The target is a D-isomer specific 2-hydroxyacid dehydrogenase catalytic domain-containing protein from Blastopirellula.

Target sequence: MKIVYFTRDLLFPSKAQHAARMGGVTLQLVGSPQQCADAVDDDTHRVVVDLGSTSEPLADLAAALLAKKPELDLIAYGPHVQTDRLADAKSAGFRTMSNGQVHSGMNVVFGE

Starting binder sequence: SIAELWREAEEAAREDPRVGERLGSERMMGMLRALASWAERRPEKLPEVITAFRRMIELARRQ

Modelled complex:
């Protein structure tokens, strides 16, 4: 079972990798939308997007991911004050979380 | 074609009101629209979009 994690953050991924290890999940870090779609395979059940790492519209990324695997669980997260970015992700089919919600739910987001 | 895909979704919704509810949800409609728009901008992706779009209709049927 694999999660693809699109982030360019340098520090937070170590906590996410710890949560993944505790849950027995393979966590693959990617740094671009193209790498994100390329990483999806049959073992992938979730893609997590750090909205702080991209300013691009999410509709094209969502489409590319769903074209590879329609069953994917798509999560996008970012600062709760970035309501336009969160709304863009939601309209593209992502379920959205604040940074705080991800931090509080690390074991669920990255470990299940 | 994209128009054919939307007709397939409409037909599935007419056959079963619960399928119509699932396909019409905000998340599912967002996903279907994202696929359709992507194929319009990237016509070479249409075969992949057709497969994924139909799979999403099937997923809605199986719940």
């Amino acid at each position: 079972m694999k999660i693809v994690y699109f982030t360019r953050d340098l520090l937070f991924p170590s906590k996410a990798q710890h949560a993944a290890r505790m849950g027995g999940v393979t966590l693959q870090l990617v740094g671009s939308p193209q790498q994100c779609a390329d990483a999806v395979d049959d073992d992938t059940h979730r893609v997590v997007v750090d909205l702080g790492s991209t300013s691009e519209p999410l509709a094209d990324l969502a489409a590319a991911l769903l074209a590879k695997k329609p069953e994917l669980d798509l999560i996008a997260y970012g600062p709760h004050v970035q309501t336009d970015r969160l709304a863009d992700a939601k309209s593209a089919g992502f379920r959205t979380m604040s940074n705080g919600q991800v931090h509080s739910g690390m074991n669920v987001v990255f470990g299940e | 074609s994209i128009a054919e895909l939307w007709r397939e979704a409409e037909e599935a919704a007419r056959e079963d009101p619960r399928v119509g509810e699932r396909l019409g949800s905000e998340r599912m409609m967002g996903m279907l629209r994202a696929l359709a728009s992507w194929a319009e901008r990237r016509p070479e992706k249409l075969p992949e979009v057709i497969t994924a779009f139909r799979r999403m209709i099937e997923l809605a049927r199986r719940q």

All structures and binding effects described here come from computation, not from measurement.

The first mutant carries A52→N in helix 4 of the binder, and predicted binding is greatly reduced. In the parent, here the starting design, the methyl group of A52 rests against the target's A67. With asparagine, the binder can no longer be placed reliably on the target. Two alanines in contact bring their backbones close together, so a likely explanation is that the larger, polar amide has nowhere to go. The parent keeps A52.

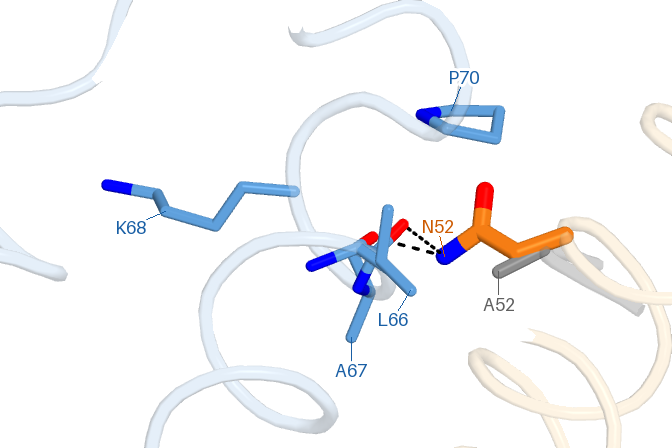
A52→N beside target L66, A67, K68 and P70, with the old side chain in gray, the new one in orange and the target's residues in blue. Throughout, dashed lines are the polar contacts of just the one model drawn; the text follows the consensus of the predictions, so the two can differ.

With R41→K, in helix 3 of the binder, predicted binding is improved. Arginine forms a salt bridge with the target's D60, and lysine preserves it. The one new contact lies about two turns back along the helix, where binder A34 now meets target A59. Lysine ends in a compact ammonium group instead of a broad guanidinium, which may let the helix settle a little differently while the charges stay paired. This mutant becomes the parent.

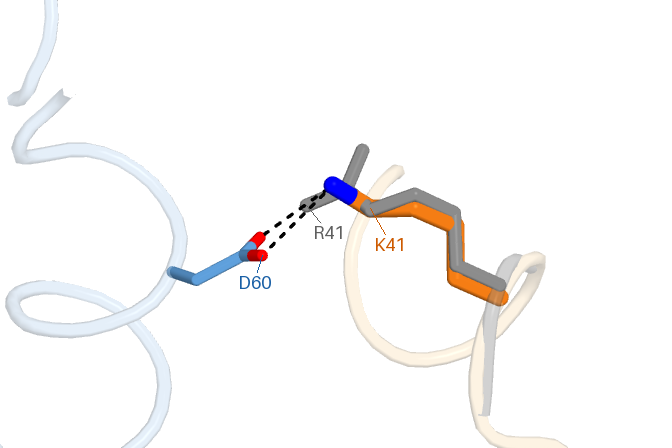
R41→K, shown with target D60.

L59→A, in helix 4, reduces predicted binding. The binder's leucine lies against P70 and E71 in a target loop, whereas alanine makes no lasting contact with the target. New contacts appear between binder R27 and target G93 and between binder A52 and target P70, but they evidently do not compensate. A proline ring and the carbon stem of a glutamate both offer nonpolar surface, and a lone methyl group seems too short to cover it. L59 stays.

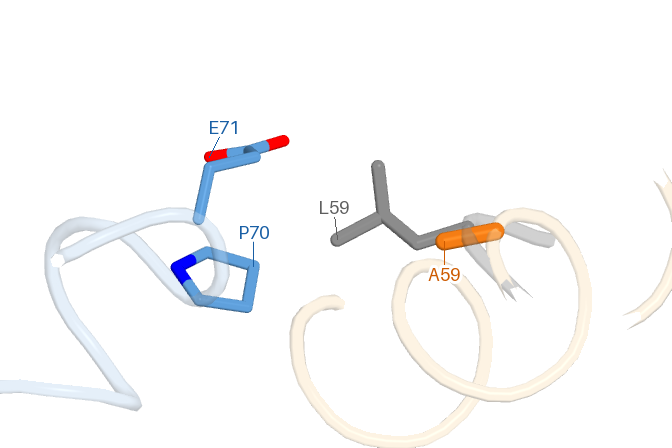
L59→A next to target P70 and E71.

The double mutant W38→H/L59→I shows a large reduction in predicted binding. In the parent, the broad ring system of W38 in helix 3 spreads over D60, A63, A64 and A67 of a target helix. Histidine still touches D60 and A63 and adds a hydrogen bond to D60, but lets go of A64 and A67. Isoleucine at binder position 59 keeps the leucine's contacts with target P70 and E71.

The surroundings rearrange too. Binder R42 takes over from K41 as the salt bridge partner of D60, binder A34 moves from target A59 to A92, binder L35 loses A67, and binder R55 gains a hydrogen bond to the backbone of target K68. The smaller ring is a plausible cause, although the two changes cannot be separated. Neither is kept.

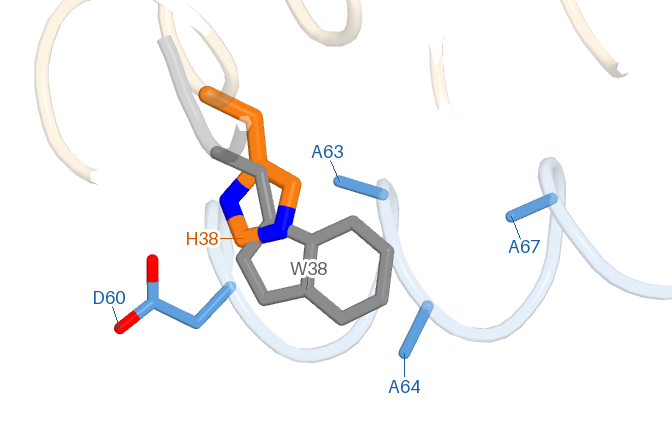
W38→H with target D60, A63, A64 and A67.

Predicted binding is also sharply reduced by W38→F/K45→M. Phenylalanine remains on the target's A63 and A64 but misses D60 and A67, which the tryptophan reaches. Binder position 45, in helix 4, has no persistent contact with the target as either lysine or methionine. The contacts therefore point to position 38, where an aromatic ring of this size may cover too little surface, though an indirect effect of K45→M remains possible. The parent is retained.

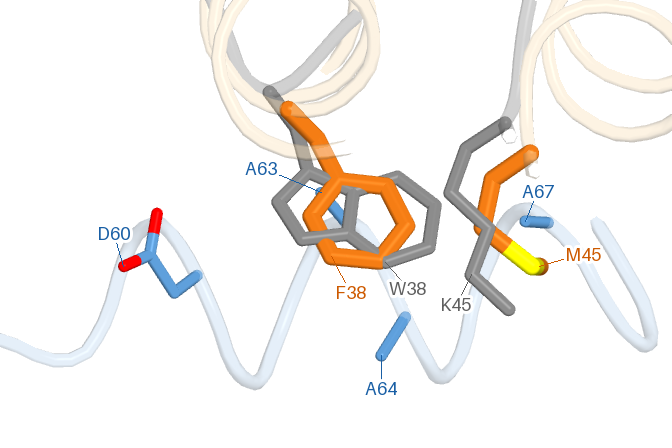
W38→F and K45→M, with target D60, A63, A64 and A67 drawn.

Next comes A52→P/L59→N, for which predicted binding is strongly reduced. Proline keeps the alanine's contact with target A67 and adds P70. Asparagine trades the leucine's nonpolar contacts with P70 and E71 for a hydrogen bond to E71. In helix 3, binder A34 shifts from target A59 to A63, and W38 loses D60.

Either change could be costly. Proline lacks the backbone NH that a helix uses for hydrogen bonding and may distort helix 4, while an amide is a poor substitute for leucine against a nonpolar ring. Both are discarded.

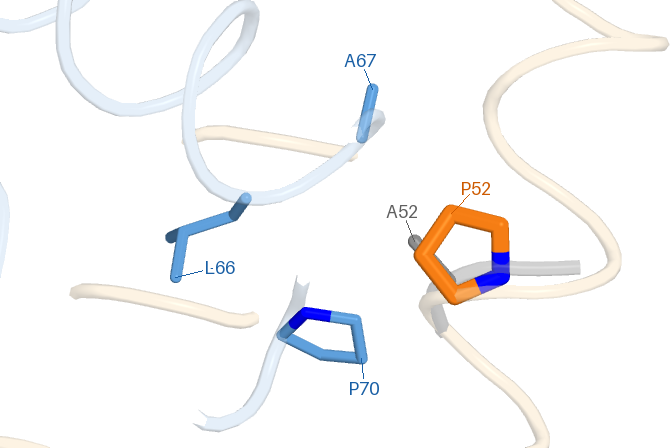
A52→P near target L66, A67 and P70.

R55→Q, in helix 4, gives reduced predicted binding. The parent's arginine lies along the target's P70 and E71 and forms a salt bridge with E71. Glutamine, shorter and neutral, retains only P70. Losing hold of E71 probably accounts for the result, but this mutant does not tell us whether charge or reach matters more, since it gives up both. R55 remains.

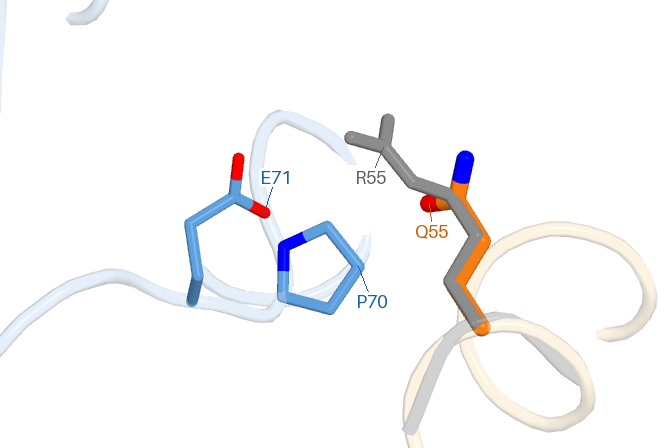
R55→Q beside target P70 and E71.

When the change is A52→I, predicted binding is reduced by a wide margin. The close fit of the binder's alanine against target A67 gives way to a complex with no dependable arrangement. Isoleucine is nonpolar, so polarity alone cannot explain what this position rejects. Added bulk is what it shares with asparagine, and that suggests a tight gap between binder and target. The parent stands.

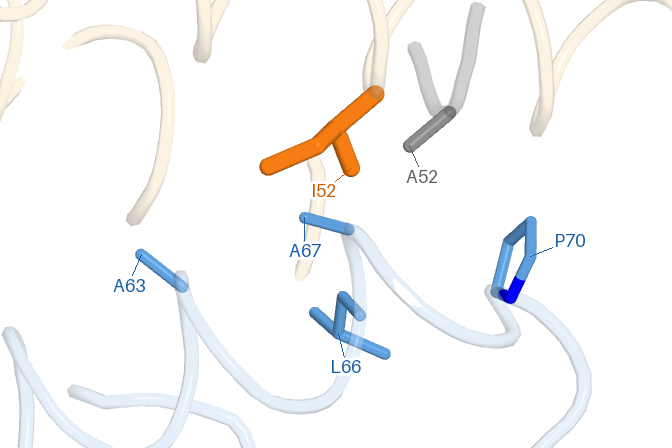
A52→I among target A63, L66, A67 and P70.

For A52→S, predicted binding is reduced, though less severely than with asparagine or isoleucine. Serine keeps the contact with target A67, adds one with P70, and hydrogen bonds to the backbone of L66 and A67. Farther along helix 4, binder L59 loses its contact with P70.

Notice that new hydrogen bonds need not be a net gain. A hydroxyl must shed water to make them, and even this small addition may nudge the helix out of its preferred position. Alanine is kept.

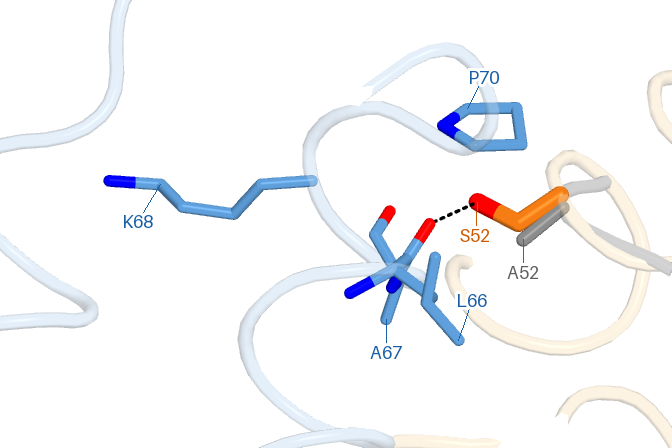
A52→S with target L66, A67, K68 and P70.

K41→N leaves predicted binding reduced. The salt bridge from the binder's lysine to target D60 disappears, and the short, neutral asparagine finds no stable partner on the target. Binder L59 also slips off target P70. Taken with the arginine of the starting design, this suggests that position 41 needs length and positive charge to engage D60. The parent keeps its lysine.

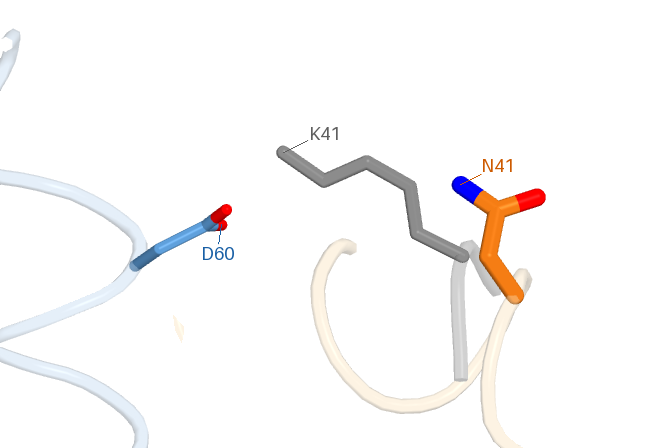
K41→N, shown with target D60.

Combining two changes in helix 3, R27→E/W38→F, produces a large reduction in predicted binding. In the parent, R27 hydrogen bonds to the backbone of target G93 and lies against target R95 despite their like charges, while W38 covers the patch from D60 to A67. The mutant has no well-defined binding mode.

On paper, glutamate should complement R95, but it cannot donate the hydrogen bond that arginine gives. Because W38→F also appears in an earlier mutant with greatly reduced predicted binding, we cannot judge R27→E on its own. Neither change is carried forward.

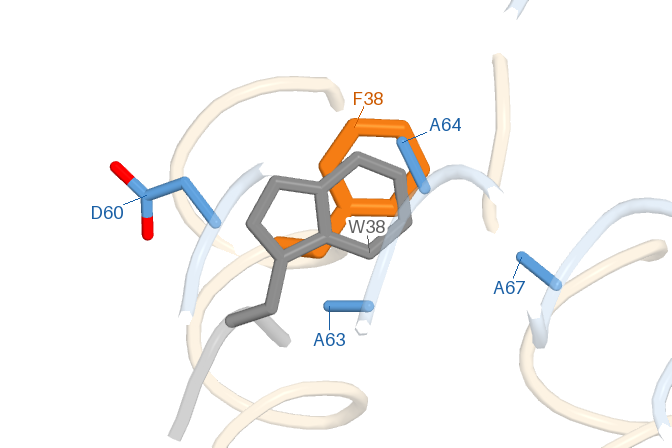
W38→F over target D60, A63, A64 and A67.

L35→V removes a single carbon from a helix 3 side chain, and predicted binding is greatly reduced. Leucine sits against the target's A63, L66 and A67, while valine reaches only A63 and L66. Binder A34 loses target A59, and a new contact between binder M56 and target L66 does not make up the difference. Valine is shorter, branches next to the backbone and is less comfortable in a helix, so it probably fills this central nonpolar site poorly. L35 stays.

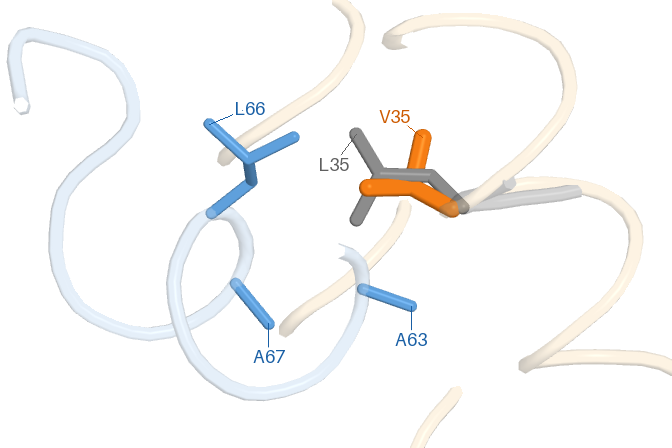
L35→V against target A63, L66 and A67.

In the mutant E48→D/A52→V, with both changes in helix 4, predicted binding is again much reduced. The parent's E48 only grazes target A67, whereas A52 sits directly against it. After the changes, no trustworthy placement of the binder emerges. Valine would fit the pattern of crowding at position 52, but a contribution from the aspartate cannot be excluded. The parent is unchanged.

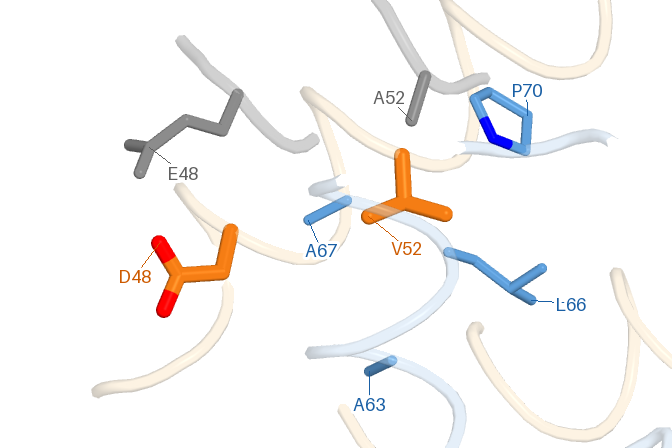
A52→V and E48→D, with target A63, L66, A67 and P70 drawn.

W38→Q, made alone, reduces predicted binding drastically. The tryptophan's contacts with target D60, A63, A64 and A67 give way to an uncertain complex. This mutant isolates position 38 and supports what the histidine and phenylalanine mutants suggest. A target surface made largely of alanines is shallow and nonpolar, and it seems to need a broad, flat side chain that a flexible amide cannot supply. W38 is retained.

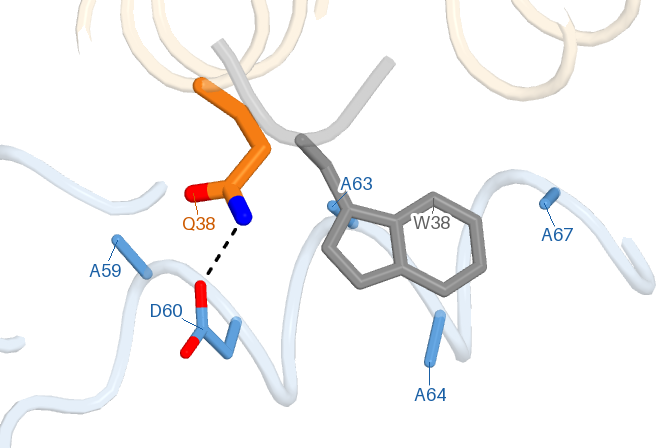
W38→Q near target A59, D60, A63, A64 and A67.

With M31→Q/I50→T, predicted binding is improved. In helix 3 of the parent, M31 contacts the target's L66 and G93. Glutamine keeps both and adds a hydrogen bond to the G93 backbone, while binder R27 gives up its own hydrogen bond to that backbone and simply rests against G93. Binder position 50, in helix 4, makes no sustained target contact as either isoleucine or threonine.

Glutamine is close to methionine in size, and its polar tip suits the exposed backbone of a glycine. That is an attractive explanation, but I50→T could act through the binder's own structure, so the credit belongs to the pair. Both changes enter the new parent.

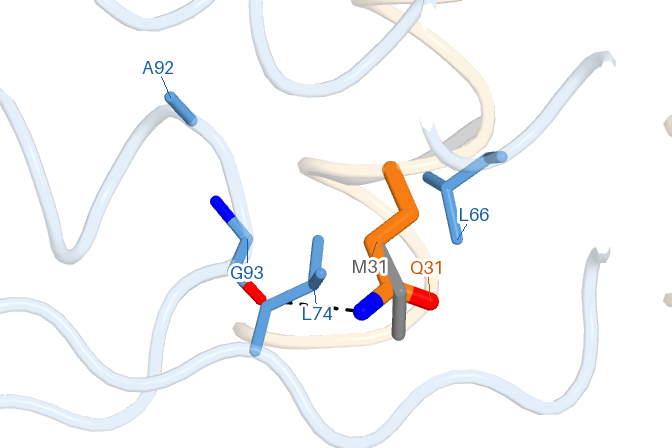
M31→Q among target L66, L74, A92 and G93.

Q31→Y greatly reduces predicted binding. The binder's glutamine fits against target L66 and G93 and hydrogen bonds to the G93 backbone, but with tyrosine the binder finds no convincing position. Methionine and glutamine are both slender and flexible, and both are accommodated here. A wide, rigid ring is probably too much for the space. Q31 stays.

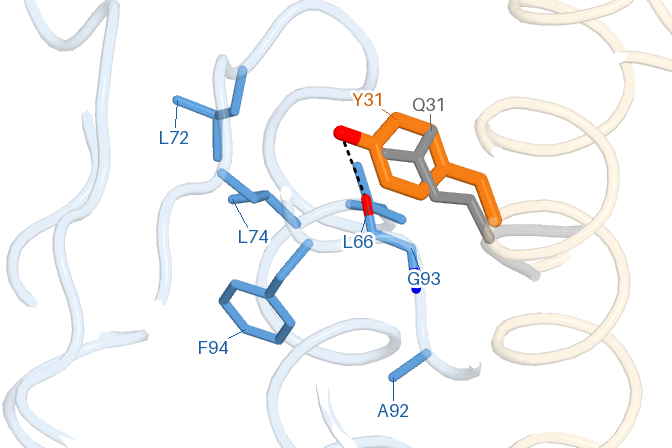
Q31→Y with target L66, L72, L74, A92, G93 and F94.

After M56→V, in helix 4, predicted binding is essentially unchanged. Methionine only brushes the target's P70 in this parent, and valine does the same. Binder L35 and A52 both lose contact with target A67, and the contacts do not explain why this costs so little. Position 56 appears to be peripheral, but with nothing gained the parent keeps M56.

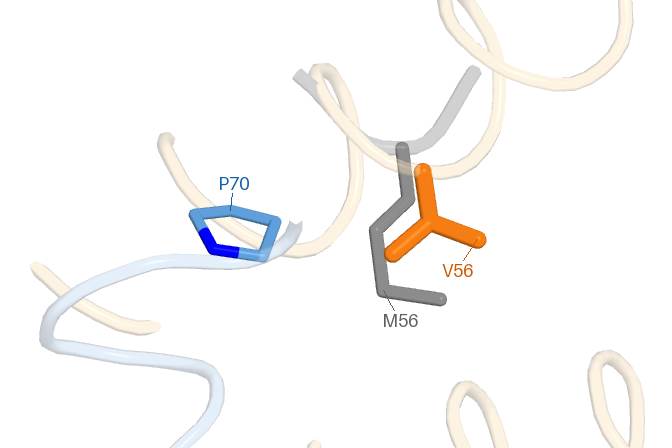
M56→V beside target P70.

Predicted binding stays about the same with R55→Y. The binder's arginine touches target P70 and forms a salt bridge with E71. Tyrosine gives up the salt bridge but lies against both residues, and aromatic rings often pair well with proline. Compare the glutamine mutant, which keeps only P70 and has reduced predicted binding: position 55 seems to need contact with both loop residues more than a positive charge. The parent retains R55.

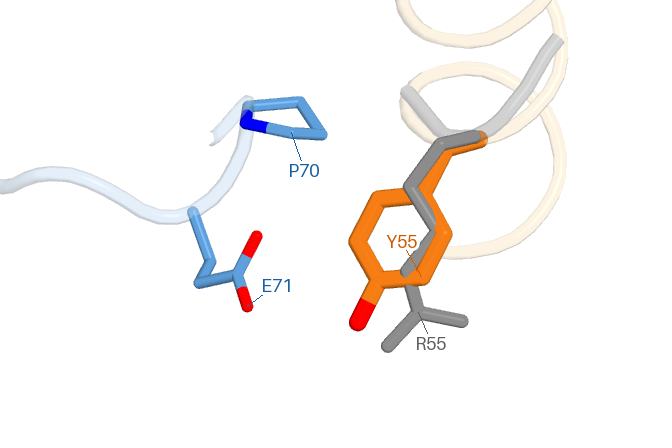
R55→Y next to target P70 and E71.

The best design overall is therefore R41→K/M31→Q/I50→T. Its predicted binding is greatly improved over the starting design, and its interface is modelled with confidence.

Final binder sequence: SIAELWREAEEAAREDPRVGERLGSERMMGQLRALASWAEKRPEKLPEVTTAFRRMIELARRQ

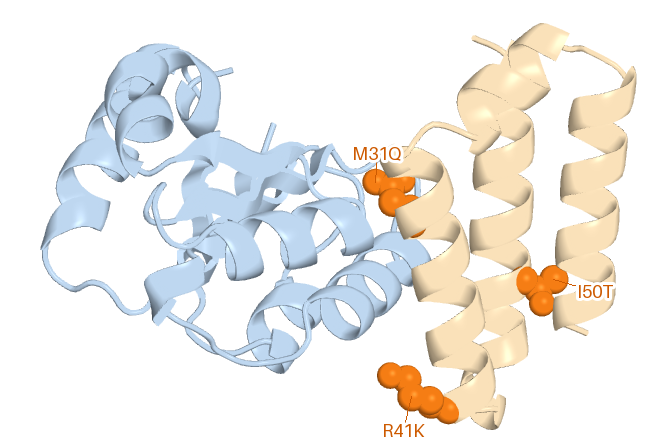
The whole final complex, with the target in pale blue, the binder in pale orange and the side chains that differ from the start as orange spheres.

For this target, the predictions favor a closely fitted nonpolar center on the helix bearing A63, A64, L66 and A67. On the binder, that means the broad ring of W38, the reach of L35 and the small methyl of A52, with A34 resting on target A59. Around this center, they favor a long positive side chain at binder position 41 for target D60, with lysine ahead of arginine. At position 31 they favor a slender side chain against target L66 and G93, best of all glutamine in the company of T50. Binder E26 and R27 border this region at target K90 and G93, though their individual value is not established. The target's P70 and E71 are best covered by leucine at binder position 59 and a long or aromatic side chain, arginine or tyrosine, at 55, while position 56 accepts methionine or valine.

The changes to avoid, by these predictions, are anything larger than alanine at binder position 52, a bulky ring at 31, smaller side chains at 35, 38 or 59, and short neutral amides at 41 or 55. An added hydrogen bond is not expected to pay for a poorer nonpolar fit.